Scientist: The surface this nanobody covers is a patch of strands and loops, with a helix alongside, on a thermonuclease family protein from Rhodocyclus.

The target sequence, possibly one domain of the protein, is: MLWHTRVPLFLLVGLWCASIDANEPTYQAFEASGPVINVHDGDTLKLWTEERVVTVRFSGSDTPETGQAYWRVARDRLRALVQDRPTTISCYKKDMHARDVCRVYAGSQDVGLEMVRQGLAWHAFQFADEQTDAERVAYKSAEADARAKGLALWADSDPMPPWECRKLRRAGRKCR

The starting nanobody is: EVQLVESGGGLVQAGGSLRLSCVASGINLGNRLLAWYRQPPGNERDWVATIKSGRTESADSVKGRFTVSRDNAKNTLYLQMNSLEPEDTATYYCWDYSANIWGQGTLVTVSS

Predicted structure:
């Protein structure tokens, strides 16, 4: 005669299992405007807003990593685009580094698109599914035009893209 | 002409403290957006802390150790740096957002 009739207590304990996922924050999309106080590279900046400093990762564009060719040119061009006027952001998610992924505007100008148009950024594949059809077409067309004109990055026949550089660095290898 | 002049840098041992000053001329600091940046040797200039009106924000790497403040009567921006680490070694610059004007910098060296 072997029986363990503590089933009701185990069932009650099972009901007290906290939903760990209930504590995971849901991203609240937001818009904000303010001065840019730091430009780290061509696709990352810090914006002073009324609520907090926002670390912004540009949606839709990808620029050379620190240490790659054109990384300073891309950073300095981004700084010039945003330095003398309030910048507006529209943020819709966090990335794996806790940065806000945002569309970035200086007045009516899509700043990420302008970086692509000038040959200082790639249209970033990882954001294409998050773009509207109009945005995706505009970014693709801007990159194709910059490539055809040999602007900046595209003066090189085979510039290493930043996602390849990141892959090499994760493997402990160098990239330029 | 608008000028920002930093001072107070020097050599300090790890764990020590320094207070940097940035004296402005040609503008009144008032409630302007002002910041401290630093450039470690061989690296790019990085944001340290910002003040606008009475609100301050600091980079995560210096939170709890560095405090930015302003004395409008002296037209001076301060950076109080405590619990200094060798990684804080850099040339420190003050910056006025509206005029986009930088100071000449003051060197801080933290020895172990």
């Amino acid at each position: 005669m072997l029986w363990h009739t503590r089933v009701p207590l185990f069932l009650l304990v099972g009901l007290w299992c906290a939903s760990i996922d209930a504590n995971e924050p849901t991203y609240q999309a937001f818009e904000a405007s303010g001065p840019v106080i730091n430009v780290h590279d061509g696709d990352t900046l810090k914006l002073w807003t009324e609520e907090r400093v926002v670390t912004v990762r540009f949606s839709g564009s990808d620029t050379p990593e620190t240490g790659q060719a054109y990384w300073r040119v891309a950073r300095d061009r981004l700084r010039a685009l945003v330095q003398d006027r309030p910048t507006t952001i529209s943020c819709y998610k966090k990335d794996m580094h806790a940065r806000d992924v945002c569309r970035v505007y200086a007045g009516s100008q899509d700043v990420g698109l302008e970086m692509v148009r000038q040959g200082l950024a790639w249209h970033a594949f990882q954001f294409a599914d998050e773009q509207t059809d109009a945005e995706r077409v505009a970014y693709k067309s801007a990159e194709a035009d910059a490539r055809a004109k040999g602007l900046a990055l595209w003066a090189d026949s085979d510039p290493m893209p930043p996602w390849e550089c990141r892959k090499l660095r994760r493997a402990g290898r160098k990239c330029r | 002409e608008v000028q920002l002049v930093e001072s107070g840098g020097g050599l300090v041992q790890a764990g020590g403290s320094l207070r940097l000053s940035c004296v402005a001329s040609g503008i009144n600091l008032g409630n302007r957006l002002l910041a401290w940046y630093r450039q470690p040797p061989g690296n790019e200039r990085d944001w340290v802390a910002t003040i606008k009106s009475g609100r301050t924000e600091s980079a995560d790497s210096v939170k709890g150790r560095f405090t930015v403040s302003r004395d409008n009567a002296k037209n001076t921006l301060y950076l109080q740096m405590n619990s200094l680490e060798p990684e804080d070694t850099a040339t420190y610059y003050c910056w006025d957002y509206s005029a986009n004007i930088w100071g000449q910098g003051t060197l801080v060296t933290v020895s172990s």

How do they meet?

Colleague: With each chain numbered sequentially, not by an antibody scheme, the binder's CDR loops cover target Pro35, Ile37 and the stretch from Trp48 to Val53. Its framework reaches target Ile37, Asn38, Lys46 and the helix bearing Arg72 and Arg75. All structures and outcomes here are computed, and none is confirmed by experiment.

Scientist: What does p.Lys52Phe do in the binder's CDR2?

Colleague: Predicted binding is essentially unchanged. Both lysine and phenylalanine rest against target Trp48, so the ring seems to offer no advantage over lysine's long hydrocarbon stem. The starting sequence remains the working design.

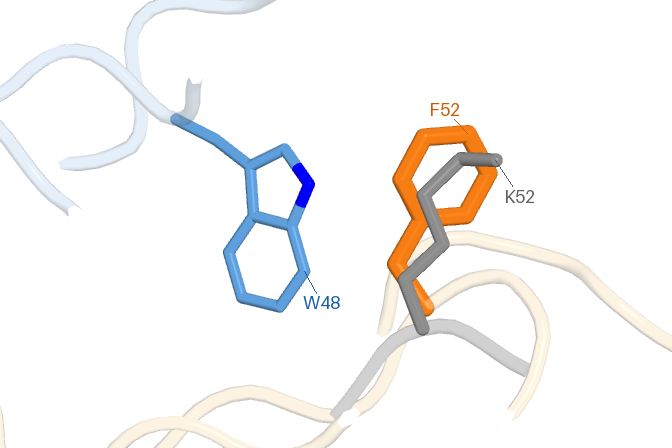
Binder mutation p.Lys52Phe beside target Trp48, with the old side chain gray, the new one orange and the target blue. Only one of the repeated predictions is pictured each time, with dashes for its possible hydrogen bonds; the text follows the consensus of the predictions, so the two can differ.

Scientist: And p.Arg55Met, in the same loop?

Colleague: Predicted affinity falls. Arginine lies against target Trp48 and hydrogen-bonds to the backbone of target Thr49 and Glu50. Methionine has no reliable placement, and its side chain cannot donate those bonds, which may explain the loss.

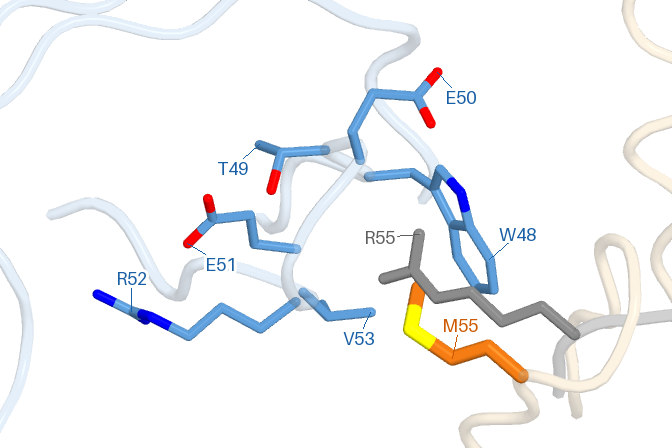
Mutation p.Arg55Met near target Trp48, Thr49 and Glu50.

Scientist: How does p.Leu33Tyr fare in CDR1?

Colleague: It is strongly disfavored by the calculation. Leucine fits against a hydrophobic patch of target Pro35, Ile37 and Trp48. Tyrosine may be too bulky there, though its position is uncertain.

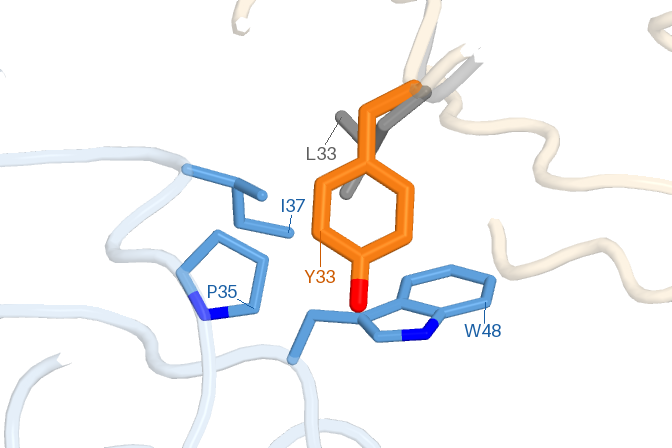
Mutation p.Leu33Tyr laid onto the earlier design's pose, with target Pro35, Ile37 and Trp48.

Scientist: What about p.Tyr97Leu in CDR3?

Colleague: This design is expected to be a weaker binder. Tyrosine leans on target Pro35, while leucine cannot be placed with confidence. Aromatic rings often pair well with proline, and a branched chain may imitate that poorly.

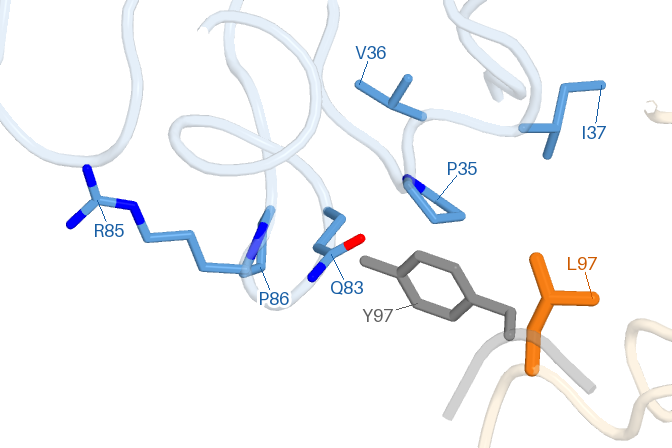
Mutation p.Tyr97Leu near target Pro35, Val36 and Ile37.

Scientist: Back in CDR2, what comes of p.Lys52Val?

Colleague: Predicted binding is greatly reduced. The model leaves valine's position unresolved. It may be too short to reach target Trp48 as lysine and phenylalanine do.

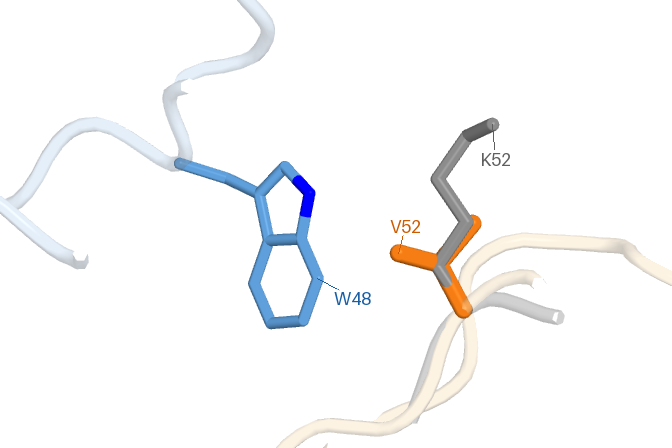
Mutation p.Lys52Val overlaid on the earlier design's pose, beside target Trp48.

Scientist: How about p.Tyr97Phe?

Colleague: It is far inferior by the score, and phenylalanine has no dependable pose. Only the hydroxyl is removed, which suggests that a ring alone is insufficient. Tyrosine's contact with target Pro35 does not explain so large a loss.

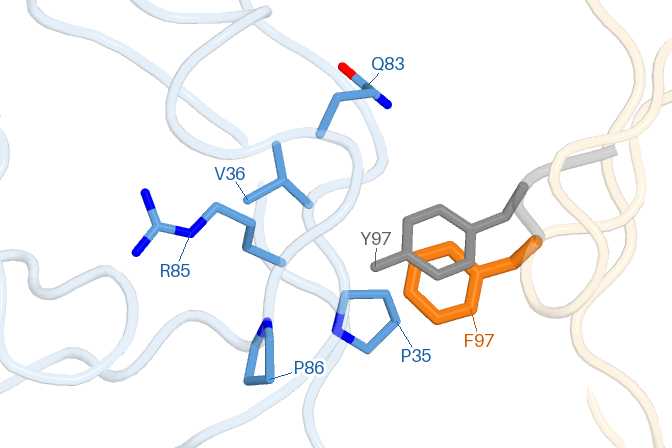
Mutation p.Tyr97Phe with target Pro35, Val36 and Gln83.

Scientist: What happens with p.Arg55Lys?

Colleague: The calculation disfavors it. Lysine keeps the positive charge, but its placement is unclear. Arginine's flat, branched tip probably does better at lying against target Trp48 while bonding to the neighboring backbone.

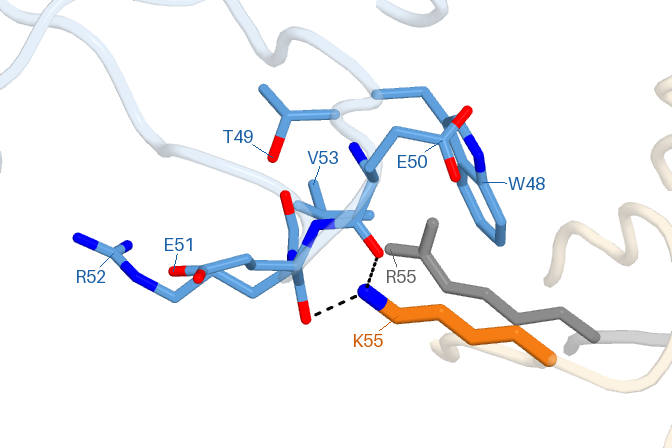
Mutation p.Arg55Lys beside target residues Trp48 through Val53.

Scientist: And p.Glu57Asp, also in CDR2?

Colleague: Predicted binding is improved, and this becomes the working design. Glutamate touches target Trp48 and Val53; of these, the shorter aspartate keeps Val53. Elsewhere, binder Glu44 gains packing against target Arg75, while binder Leu33 loses target Ile37 and binder Trp47 loses target Asn38. The same charge on a shorter stem may let the interface settle more comfortably.

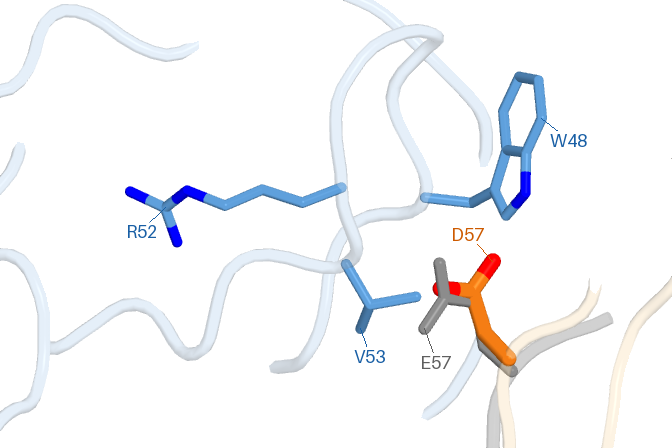
Mutation p.Glu57Asp with target Trp48, Arg52 and Val53.

Scientist: With binder Asp57 in place, what does p.Tyr97Arg do?

Colleague: Predicted affinity falls sharply. Arginine keeps the contact with target Pro35 and adds hydrogen bonds to the backbone of target Val36 and Gln83. Binder Leu33 and Trp47 also regain target Ile37 and Asn38, respectively. These gains leave the result unexplained: more contacts need not mean a better design.

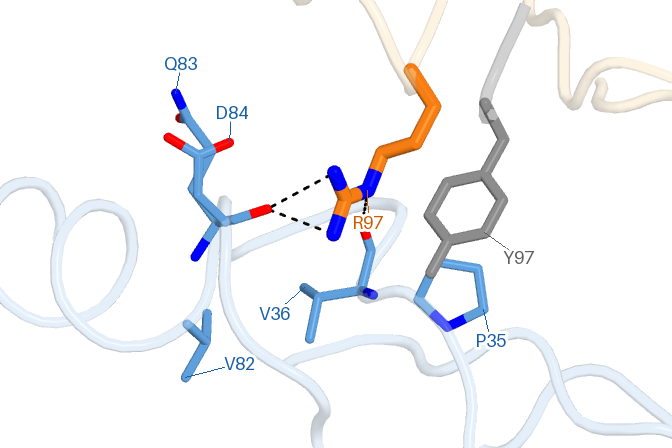
Mutation p.Tyr97Arg among target Pro35, Val36 and Gln83.

Scientist: What is the effect of p.Arg55Glu?

Colleague: A much weaker binder is expected. In the working design, arginine lies against target Trp48 and Arg52 and still bonds to the loop backbone. Glutamate, whose position is uncertain, cannot donate those bonds and may be repelled by target Glu50 and Glu51.

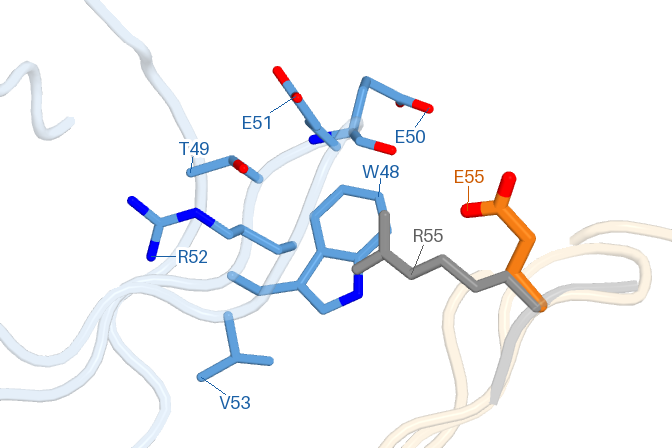
Mutation p.Arg55Glu laid onto the earlier design's pose, with target Trp48 through Val53.

Scientist: How does p.Lys52Tyr compare?

Colleague: It is inferior by the score, although tyrosine, like lysine, meets target Trp48. Binder Leu33 picks up target Ile37, binder Tyr37 picks up target Asn38, and binder Glu44 shifts its packing from target Arg75 to Trp71. None of this clearly accounts for the decline.

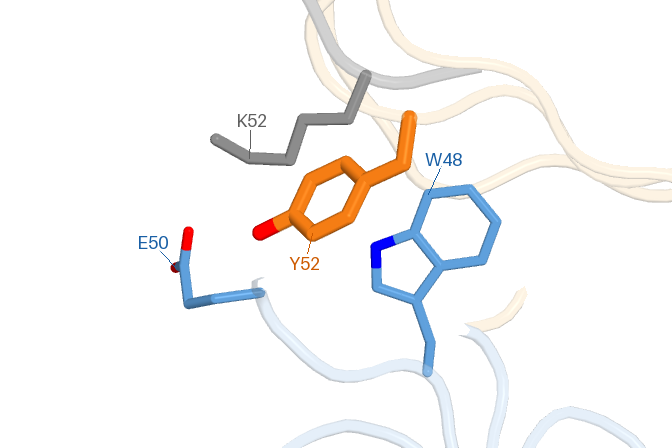
Mutation p.Lys52Tyr next to target Trp48 and Glu50.

Scientist: What about p.Leu33Phe in CDR1?

Colleague: Predicted binding is reduced. Both side chains touch target Pro35 and Trp48, so the ring finds no new partner. Together with the tyrosine result, this suggests that the patch suits a smaller, aliphatic side chain.

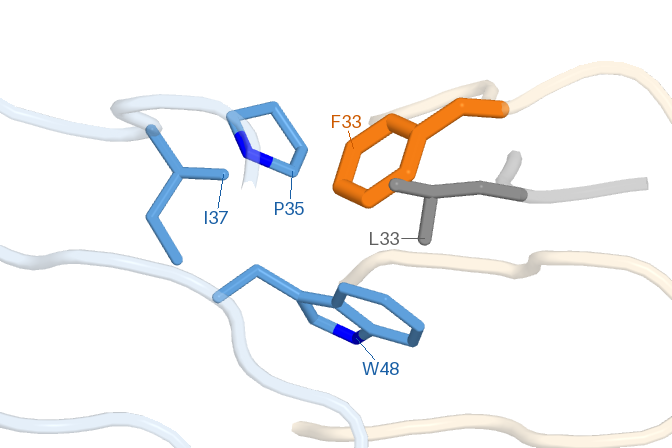
Mutation p.Leu33Phe with target Pro35, Ile37 and Trp48.

Scientist: What does p.Arg55Met do now that the binder carries Asp57?

Colleague: The calculation strongly disfavors it. Methionine again lacks a trustworthy pose, and the likely cost is still arginine's bonding to the backbone of target Thr49 and Glu50.

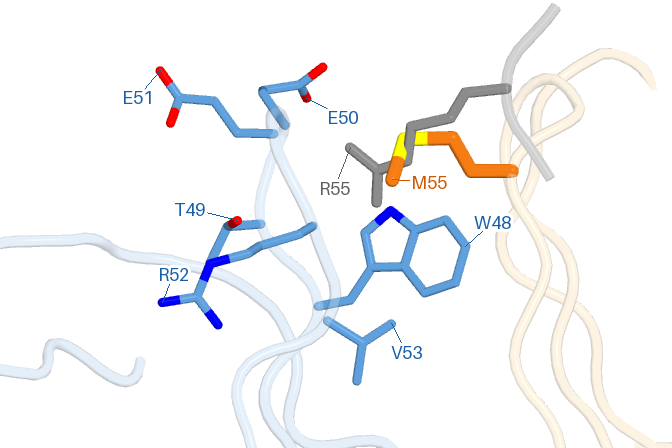
Mutation p.Arg55Met alongside target Trp48 through Val53.

Scientist: And p.Tyr97Val?

Colleague: Predicted affinity drops steeply. Valine has neither ring nor hydroxyl and may be too small to replace tyrosine against target Pro35, though the model does not settle where it sits.

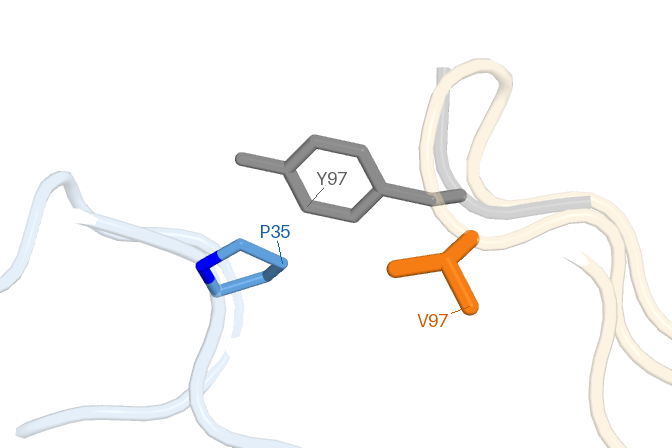
Mutation p.Tyr97Val beside target Pro35.

Scientist: Further along CDR3, what comes of p.Asn100Lys?

Colleague: Predicted affinity rises sharply, and the mutation joins Asp57 in the working design. Asparagine has no steady partner, whereas the longer, positive lysine forms a salt bridge with Asp84 in a target loop, plausibly the main gain. Binder Trp47 trades target Ile37 and Val53 for Asn38, and binder Thr50 gains target Ile37. Binder Glu44 loses its packing against target Arg75 and comes near the like-charged target Asp76.

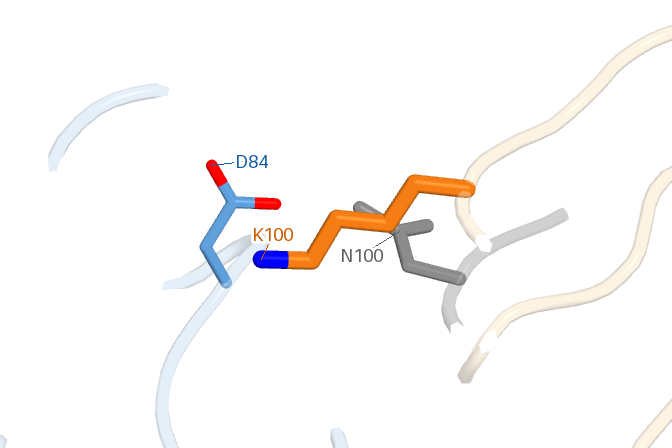
Mutation p.Asn100Lys beside target Asp84.

Scientist: How does p.Leu33Phe fare in this working design?

Colleague: It is far inferior by the score. Phenylalanine keeps leucine's contacts with target Pro35 and Trp48 and adds Ile37. The contacts alone do not explain the loss, but the larger ring may crowd the patch.

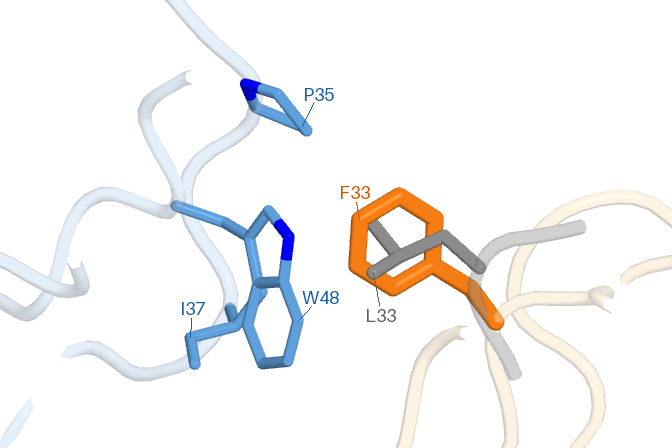
Mutation p.Leu33Phe near target Pro35, Ile37 and Trp48.

Scientist: What happens with p.Asp57Gly?

Colleague: This design is expected to bind much more weakly. Aspartate now forms a salt bridge with target Lys46 as well as touching Val53, both on strands. Glycine has no side chain for either role and may loosen CDR2; its placement is uncertain.

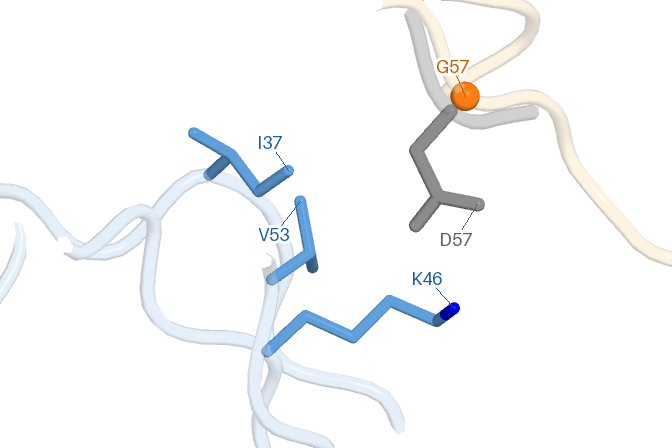
Mutation p.Asp57Gly overlaid on the earlier design's pose, with target Ile37, Lys46 and Val53.

Scientist: And p.Arg55Leu?

Colleague: Predicted binding is reduced. Leucine preserves the packing against target Trp48 and Arg52 but loses the hydrogen bonds to the backbone of target Thr49 and Glu50. That supports the inference that packing is only part of arginine's contribution.

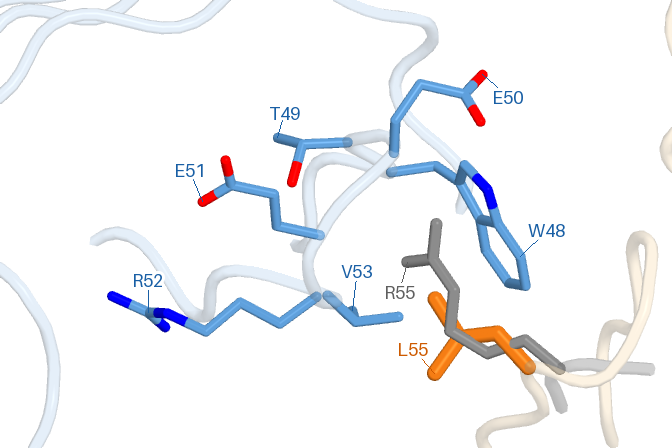
Mutation p.Arg55Leu with target Trp48, Thr49, Glu50 and Arg52.

Scientist: Which design comes out best overall?

Colleague: The one carrying p.Glu57Asp and p.Asn100Lys. It is far superior to the start by the score, and its predicted interface is moderately confident.

Its sequence is: EVQLVESGGGLVQAGGSLRLSCVASGINLGNRLLAWYRQPPGNERDWVATIKSGRTDSADSVKGRFTVSRDNAKNTLYLQMNSLEPEDTATYYCWDYSAKIWGQGTLVTVSS

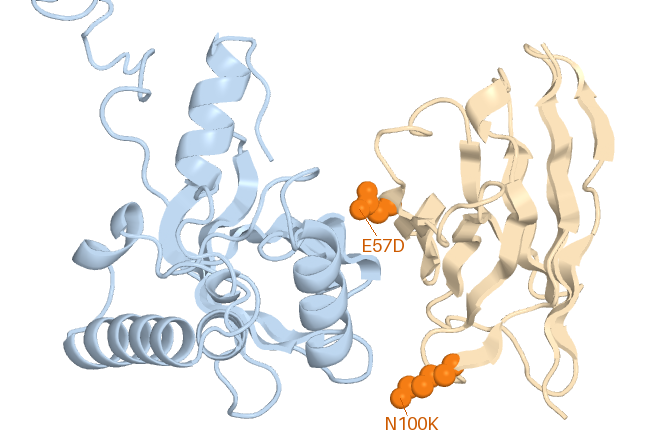
The whole final complex, with the target pale blue, the binder pale orange and the side chains from p.Glu57Asp and p.Asn100Lys as orange spheres.

Scientist: So what does this target want from a binder?

Colleague: The predictions favor close packing around target Trp48, supported by well-placed charges. On the binder, that means a compact hydrophobic Leu33, a long Lys52, and Arg55 to combine packing with backbone hydrogen bonds. Binder Tyr97 outperforms every replacement tried, and in the final model it touches target Ile37 and bonds to its backbone.

For charges, they favor a short acid at binder position 57 facing target Lys46, and lysine at binder position 100 facing target Asp84. Binder Glu44 bridges to target Arg72 and Arg75, and binder Trp47 and Thr50 add packing, though no mutation tests these. Also untested are the like-charge pairings of binder Glu44 with target Asp76 and binder Lys63 with target Lys46.

In the binder, the predictions argue against aromatic rings at 33, valine or tyrosine at 52, glycine at 57, and even conservative replacements for Arg55 or Tyr97.